Shaping a minibinder for an AsnC family regulator

The binder covers a patch where a helix lies beside a strand, offering both hydrophobic side chains and exposed backbone for hydrogen bonds. This surface belongs to an AsnC family transcriptional regulator from Gammaproteobacteria. Every structure and binding effect here is computed, not measured.

Target sequence: MQPAPEMDARDRRILRLLQENGRLTNADLAEKVNLSPSACLRRVRQLEDSGVIERYAALLSRDVLHQDGTAIIFMRMERQNPDIFRAFEEAVHEIPEVMECYLMAGEADYMLKVVYTDAKDFERIYVGSLLRLPGVAGTQSHLALRRVYSSPTLPI

Starting binder, 64 residues: SYEEFFRIFFTLLSGMSDEEAFRAFIEELNELEERLGVNSEHGRRILEEFAQAFFEFLRERQRQ

Predicted starting complex, target first:
Amino acid sequence: MQPAPEMDARDRRILRLLQENGRLTNADLAEKVNLSPSACLRRVRQLEDSGVIERYAALLSRDVLHQDGTAIIFMRMERQNPDIFRAFEEAVHEIPEVMECYLMAGEADYMLKVVYTDAKDFERIYVGSLLRLPGVAGTQSHLALRRVYSSPTLPI
Amino acid sequence: SYEEFFRIFFTLLSGMSDEEAFRAFIEELNELEERLGVNSEHGRRILEEFAQAFFEFLRERQRQ
């Protein structure tokens, strides 16, 4: 059982700065939050050890990589059965093109965010993966025409 | 038959750009799923055939 993290205003500033630039050196970060380098390092390690900082990763440009296609797919399950939902979730997790999957309140049971490069790529994903998902009664697919905004940062 | 339905549908797409055709395909796919259901083998086969036929339609246009 992990203890709940206690965070003060300096911890929150550290997190905000790291969300903007995870490659900040400890020295630069310490200067920006007005701490000694040793105090800053200790706080950062505490935030990492507690799990508040989950991991570090590079964010890639979908525009530069020409991977602009996004489909929002709502799925309705055959039954409200925990075993069926578990099997579905395990199968969805194996599909690398499914970037997000949410269990929904309301008419649809799941919402999937699927990325693709073109129509040929979408057909491959649909036939090869999405149609084979277990327990699905119906789907509705909606193409995102433009990615207006997507932010990886939490407002803290 | 579904083969005749596909032929008629893809004829309607022939005047569209690839992007317009893809949007029309997705819209029709949603309608087909509603009528057929994805939870029957018959329905899944027809949906799979429809998606594969659309890919072939796009491929034939690019070969021209």

Each mutant is built from, and compared with, the current lead, the best design so far. Residues belong to the binder unless marked as the target's.

1. Problem: Arg59, on helix 3, has no lasting contact with the target. Can R59D matter?

Solution: Predicted binding is improved, and this mutant becomes the current lead. Asp59 has no steady partner either, and Asn39 loses contact with target Glu78. A negative charge may suit nearby target Lys120 better than a positive one.

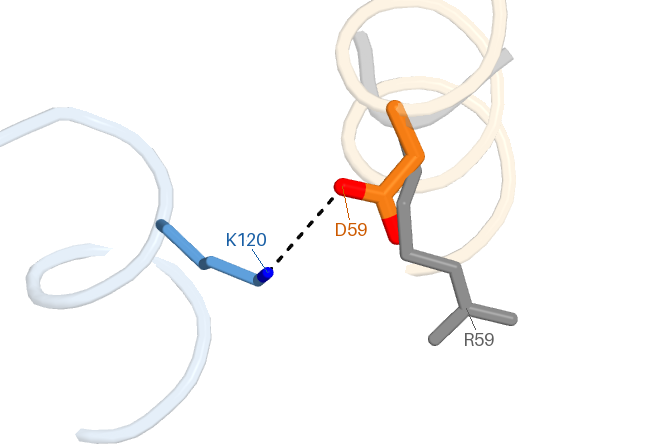
R59D near target Lys120, with the old side chain gray, the new one orange and the target residue blue. Only one of the repeated predictions is pictured each time, with dashes for its possible hydrogen bonds; the text follows the consensus of the predictions, so the two can differ.

2. Problem: Glu33, on helix 2, hydrogen-bonds to target Tyr126 and Thr139, while Gln52, on helix 3, grazes target Glu123 and Val127. What does E33R/Q52E do?

Solution: The modelled interaction gets much weaker, with no reliable bound arrangement. Arginine probably cannot replace glutamate as a hydrogen-bond acceptor, though that swap is not tested alone.

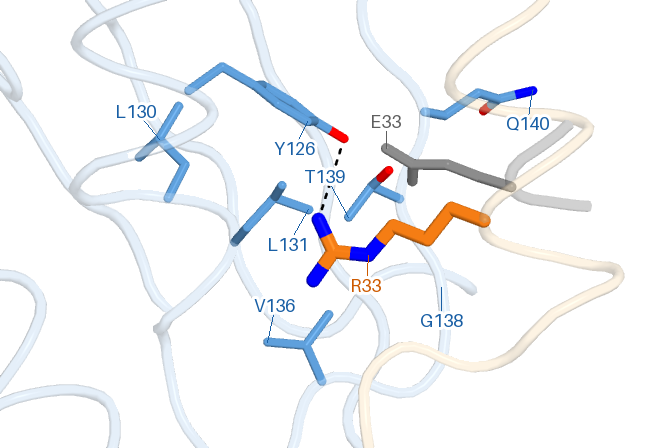
E33R among target Tyr126, Thr139 and Gln140.

3. Problem: On helix 2, Phe22 and Ile26 share target Phe122 and Leu143, while loop residue Asn39 rests on target Ala137. How does F22A/I26T/N39D fare?

Solution: Predicted binding is sharply reduced, and the binder's placement becomes uncertain. Shrinking two hydrophobic side chains plausibly hollows out the interface, although Asp39 may contribute.

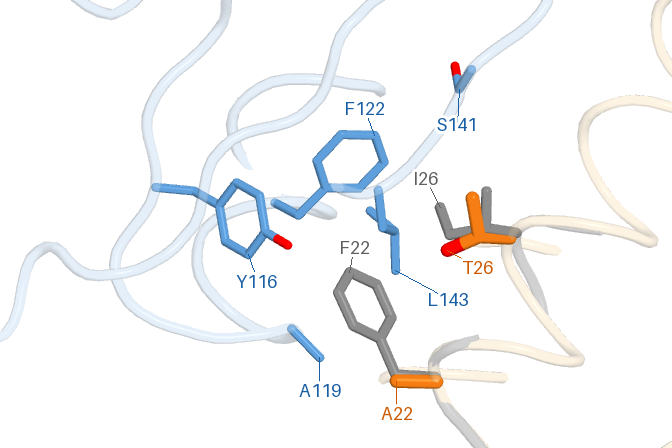
F22A/I26T overlaid on the earlier pose, with target Tyr116, Phe122 and Leu143.

4. Problem: Glu33 bonds to target Tyr126 and Thr139, and Glu48, on helix 3, leans on target Val127, which Gln52 brushes. What about E33N/E48K/Q52E?

Solution: This mutant is expected to be a stronger binder, and all three swaps carry forward. The new residues keep the same partners, so contacts do not explain the gain.

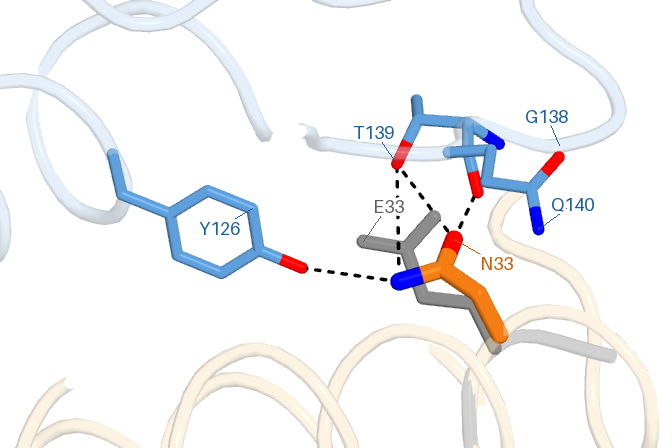
E33N beside target Tyr126 and Thr139.

5. Problem: Glu52 only skims target Glu123 and Val127. What follows from reversing its charge with E52R?

Solution: The mutant is inferior by the score. Arg52 forms a salt bridge with target Glu123 and lies against target Val127, so the cost apparently arises outside these added contacts.

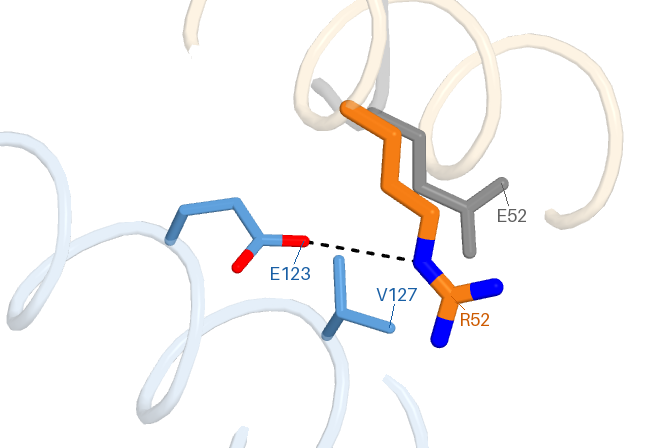
E52R beside target Glu123 and Val127.

6. Problem: Asn33 hydrogen-bonds to target Tyr126 and to both side chain and backbone of target Thr139. What does reverting it with N33E do?

Solution: Predicted binding is reduced, so Asn33 stays. Glutamate makes the same bonds, suggesting that a shorter, neutral side chain sits more comfortably here, perhaps because it sheds water more easily.

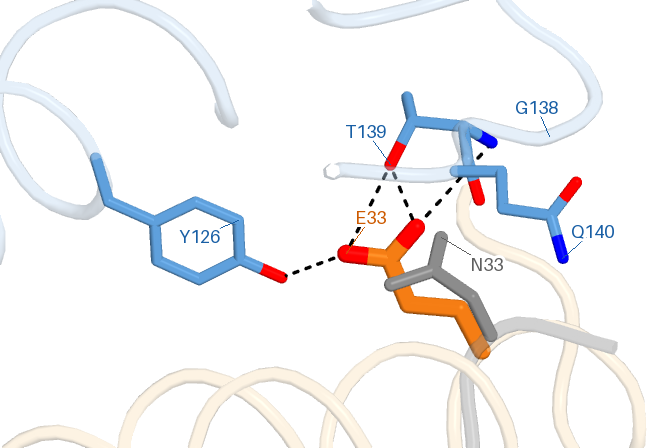
N33E beside target Tyr126 and Thr139.

7. Problem: Ile26 meets target Phe122, Ser141 and Leu143, Leu29 meets target Tyr126, and Leu47 meets target Leu131. How does I26Q/L29V/L47W perform?

Solution: It is expected to be a far weaker binder, and no dependable complex emerges. Added polarity, shorter reach and extra bulk could each disturb the hydrophobic fit.

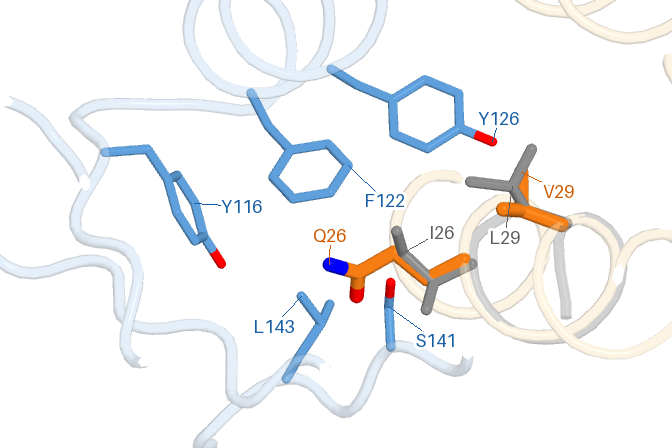
I26Q/L29V overlaid on the earlier pose, with target Phe122, Tyr126 and Leu143.

8. Problem: On helix 3, Leu47 touches target Leu131 and Ala51 sits against target Tyr126. What happens with two aromatic rings, L47Y/A51Y?

Solution: Predicted binding is greatly reduced, leaving no trustworthy contacts to inspect. The rings may be too large to fit between the binder and target helices.

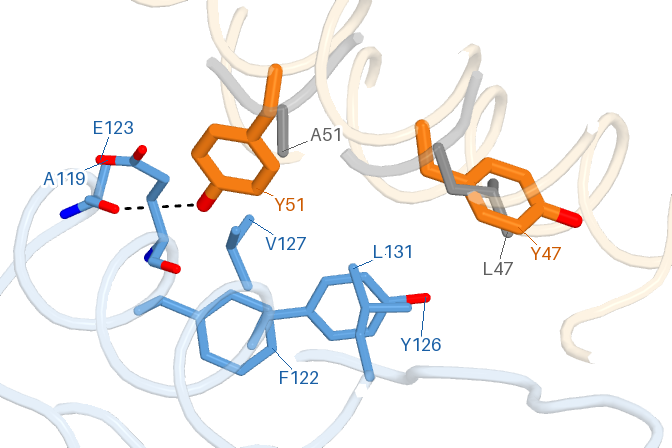
L47Y/A51Y near target Tyr126, Val127 and Leu131.

9. Problem: Arg23 lightly touches target Leu143 and Leu145, Arg44 grazes target Leu131, and Glu52 skims target Glu123 and Val127. Does R23D/R44D/E52D make a difference?

Solution: The mutant is far inferior by the score and cannot be placed reliably. Such light contacts hardly explain this; added negative charge or aspartate's poor fit in helices might.

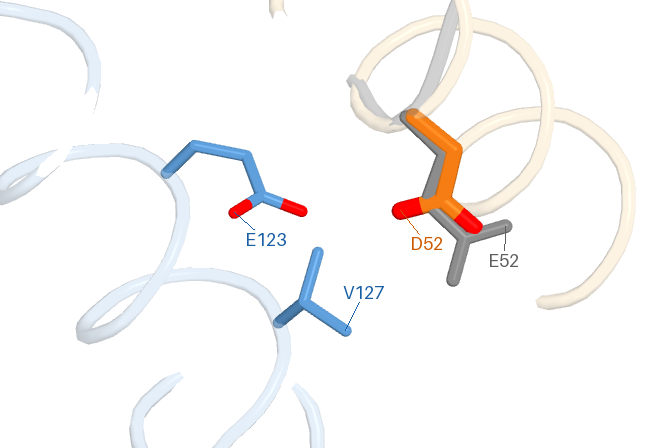
E52D overlaid on the earlier pose, with target Glu123 and Val127.

10. Problem: Leu47 and Ala51 still face target Leu131 and Tyr126. How do the flexible side chains of L47M/A51K compare?

Solution: The modelled interaction gets far weaker, with no clear docking position. As with tyrosine, crowding at position 51 is plausible, but position 47 changes both times too.

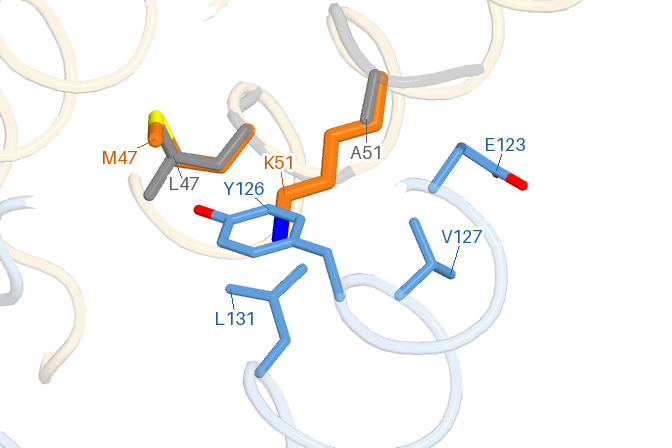
L47M/A51K overlaid on the earlier pose, with target Tyr126 and Leu131.

11. Problem: Lys48 lies against target Val127. What comes of restoring glutamate with K48E?

Solution: Predicted binding is improved, giving a new current lead. Glu48 keeps that contact and forms a salt bridge with target Arg132, while Phe54 reaches target Ala119. Placing a negative charge near the arginine probably helps.

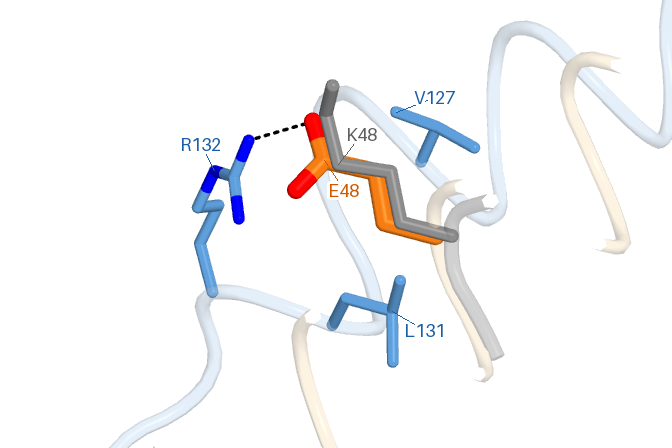
K48E near target Val127, Leu131 and Arg132.

12. Problem: Glu52 remains in faint contact with target Glu123 and Val127. How does E52R behave alongside Glu48?

Solution: This mutant is expected to be a weaker binder. Arg52 makes no salt bridge, and Phe54 and Leu58 lose their contacts around target Ala119 and Lys120, suggesting that the end of helix 3 loosens.

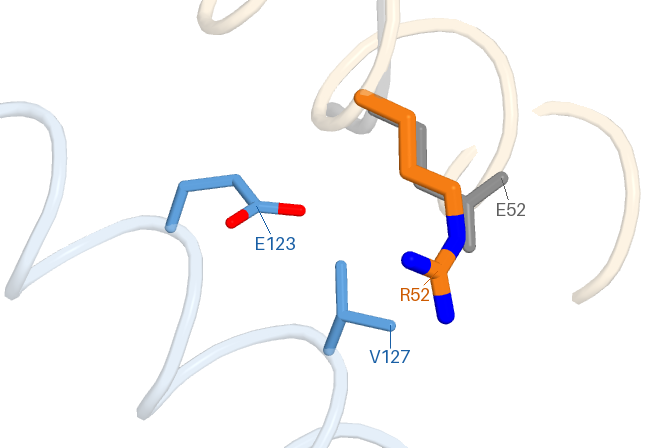
E52R with target Glu123 and Val127.

13. Problem: Gly37, in the loop between helices 2 and 3, just brushes target Ala137. What does G37N change?

Solution: Predicted binding is essentially unchanged, and the current lead stays. Asn37 touches as lightly as glycine, while Asn39 trades target Ala137 for a hydrogen bond to target Glu78, possibly an even exchange.

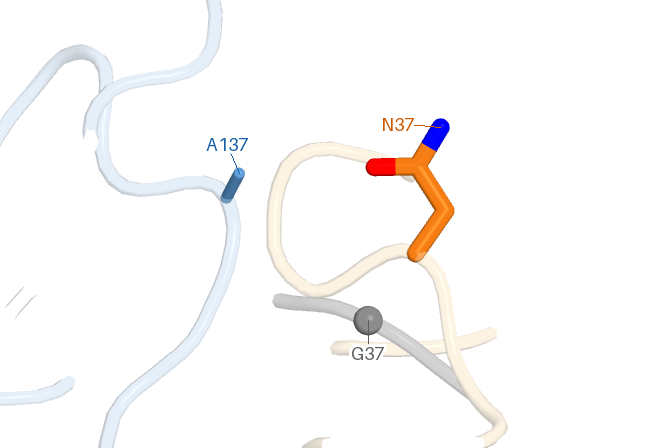
G37N beside target Ala137.

14. Problem: Asn30, on helix 2, rests on target Gln140 and bonds to the backbone of target Ser141, while Asn39 contacts target Ala137. What results from N30L/N39Y?

Solution: The modelled interaction gets much weaker, and no convincing pose remains. Leucine's side chain cannot hydrogen-bond to the strand, a likely cost, though Tyr39 could also upset the loop.

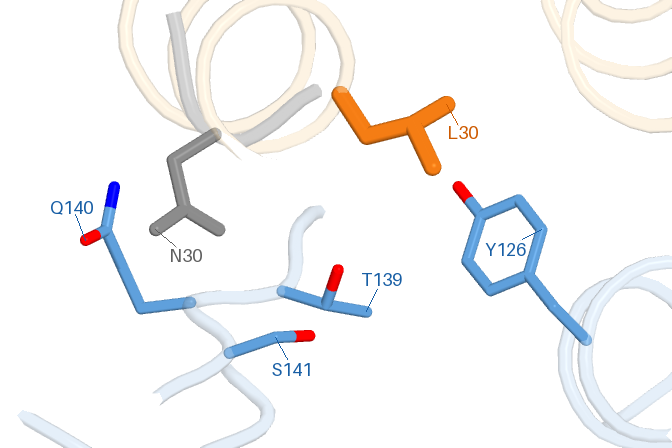
N30L overlaid on the earlier pose, with target Gln140 and Ser141.

15. Problem: Gly37 grazes target Ala137, and Phe55, on helix 3, presses against target Lys120 and Glu123. How does G37N/F55G fare?

Solution: It is superior by the score and becomes the current lead. Both new residues scarcely touch the target, but Phe25 gains target Phe122, Glu52 settles on target Val127, and Asn39 again switches to target Glu78. Hydrogen bonds from Asn33 to target Tyr126 and from Gln62 to target Lys120 disappear. Since G37N alone is neutral, removing the ring from charged neighbours probably lets the binder seat better.

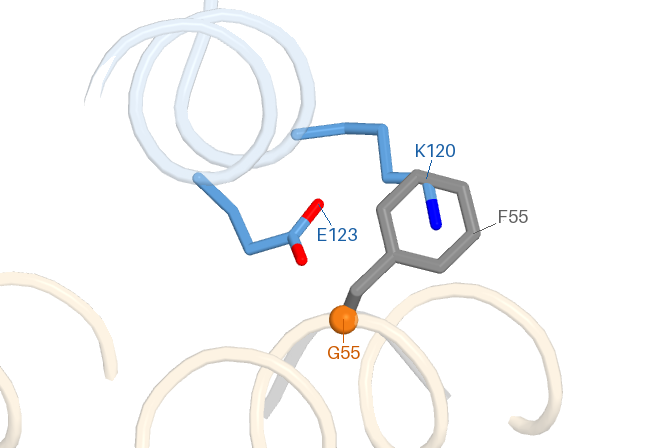
F55G beside target Lys120 and Glu123.

16. Problem: Arg23 skims target Leu143 and Leu145, Phe25 contacts target Phe122, and Glu48 lies across target Val127 and Leu131. What does R23A/F25N/E48D do?

Solution: Predicted binding is heavily reduced, and the bound geometry is uncertain. Losing the ring at 25 or reach at 48 may strip away packing, but the effects cannot be separated.

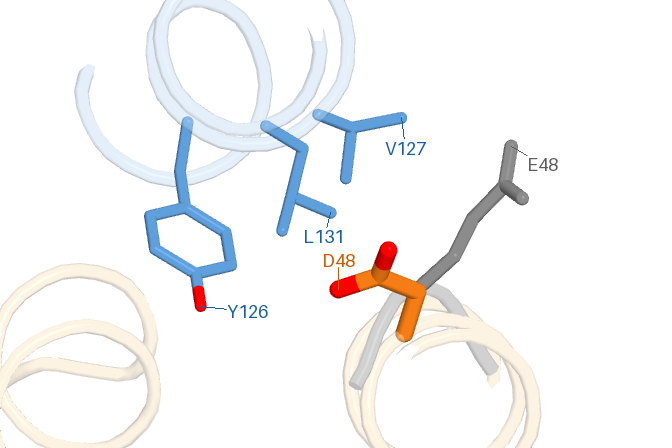
E48D overlaid on the earlier pose, with target Val127 and Leu131.

17. Problem: Ile26 nestles among target Phe122, Ser141 and Leu143. What is the effect of I26Y?

Solution: The mutant is expected to be a much weaker binder. Tyr26 adds target His142 to those contacts, and Asn33 regains target Tyr126. However, Phe25 leaves target Phe122, and Asn33 loses its bond to the backbone of target Thr139. The larger ring seems to wedge its neighbours out of place.

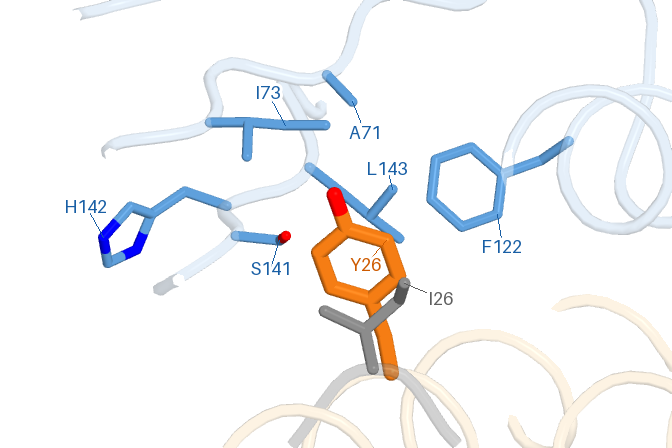
I26Y among target Phe122, Ser141, His142 and Leu143.

18. Problem: Glu52 now rests on target Val127. What does E52R do in this setting?

Solution: Predicted binding is about the same, so Glu52 stays. Arg52 keeps the contact but sits near the like charge of target Arg132, apparently offering no net advantage.

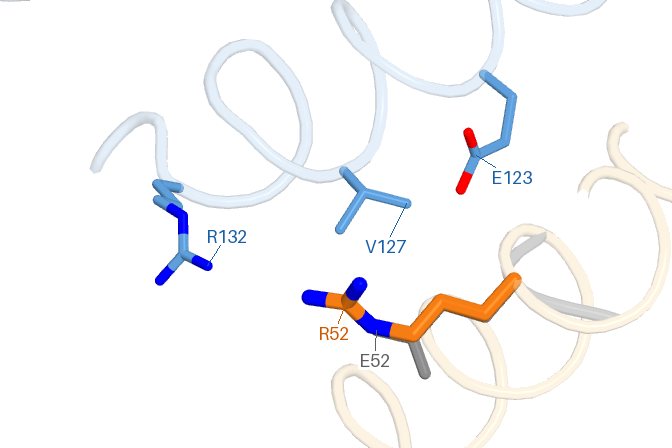
E52R near target Glu123, Val127 and Arg132.

The best design overall is mutant 15, which carries E33N/G37N/Q52E/F55G/R59D. It is expected to be a far stronger binder than the start, and its interface is modelled with confidence.

Final sequence: SYEEFFRIFFTLLSGMSDEEAFRAFIEELNELNERLNVNSEHGRRILEEFAEAFGEFLDERQRQ

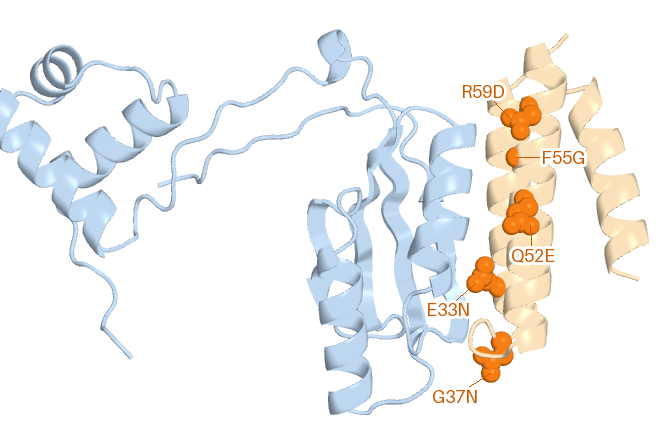
The final complex, with the target pale blue, the binder pale orange and side chains that differ from the start as orange spheres.

What does this target want? The predictions favor a closely fitted hydrophobic centre: Phe22, Phe25 and Ile26 around target Phe122, Leu29 and a small Ala51 against target Tyr126, and Leu47 on target Leu131. Along the strand, they favor short, neutral amides, with Asn30 and Asn33 bonding to target Ser141 and Thr139. The backbone of Val38 and Asn39 continues that pairing with target Ala137 and Val136.

On helix 3, the favored design has glycine at 55 and acidic residues at 48 and 59. Asp59 ends up in a salt bridge with target Lys120, whereas Glu48's bridge to target Arg132 appears in only some models.

The predictions argue against tyrosine at 26 and find no benefit in arginine at 52. With less certainty, because those swaps come in groups, they also discourage shrinking the hydrophobic centre, adding bulk at 47 and 51, placing arginine at 33, or giving up the amide at 30.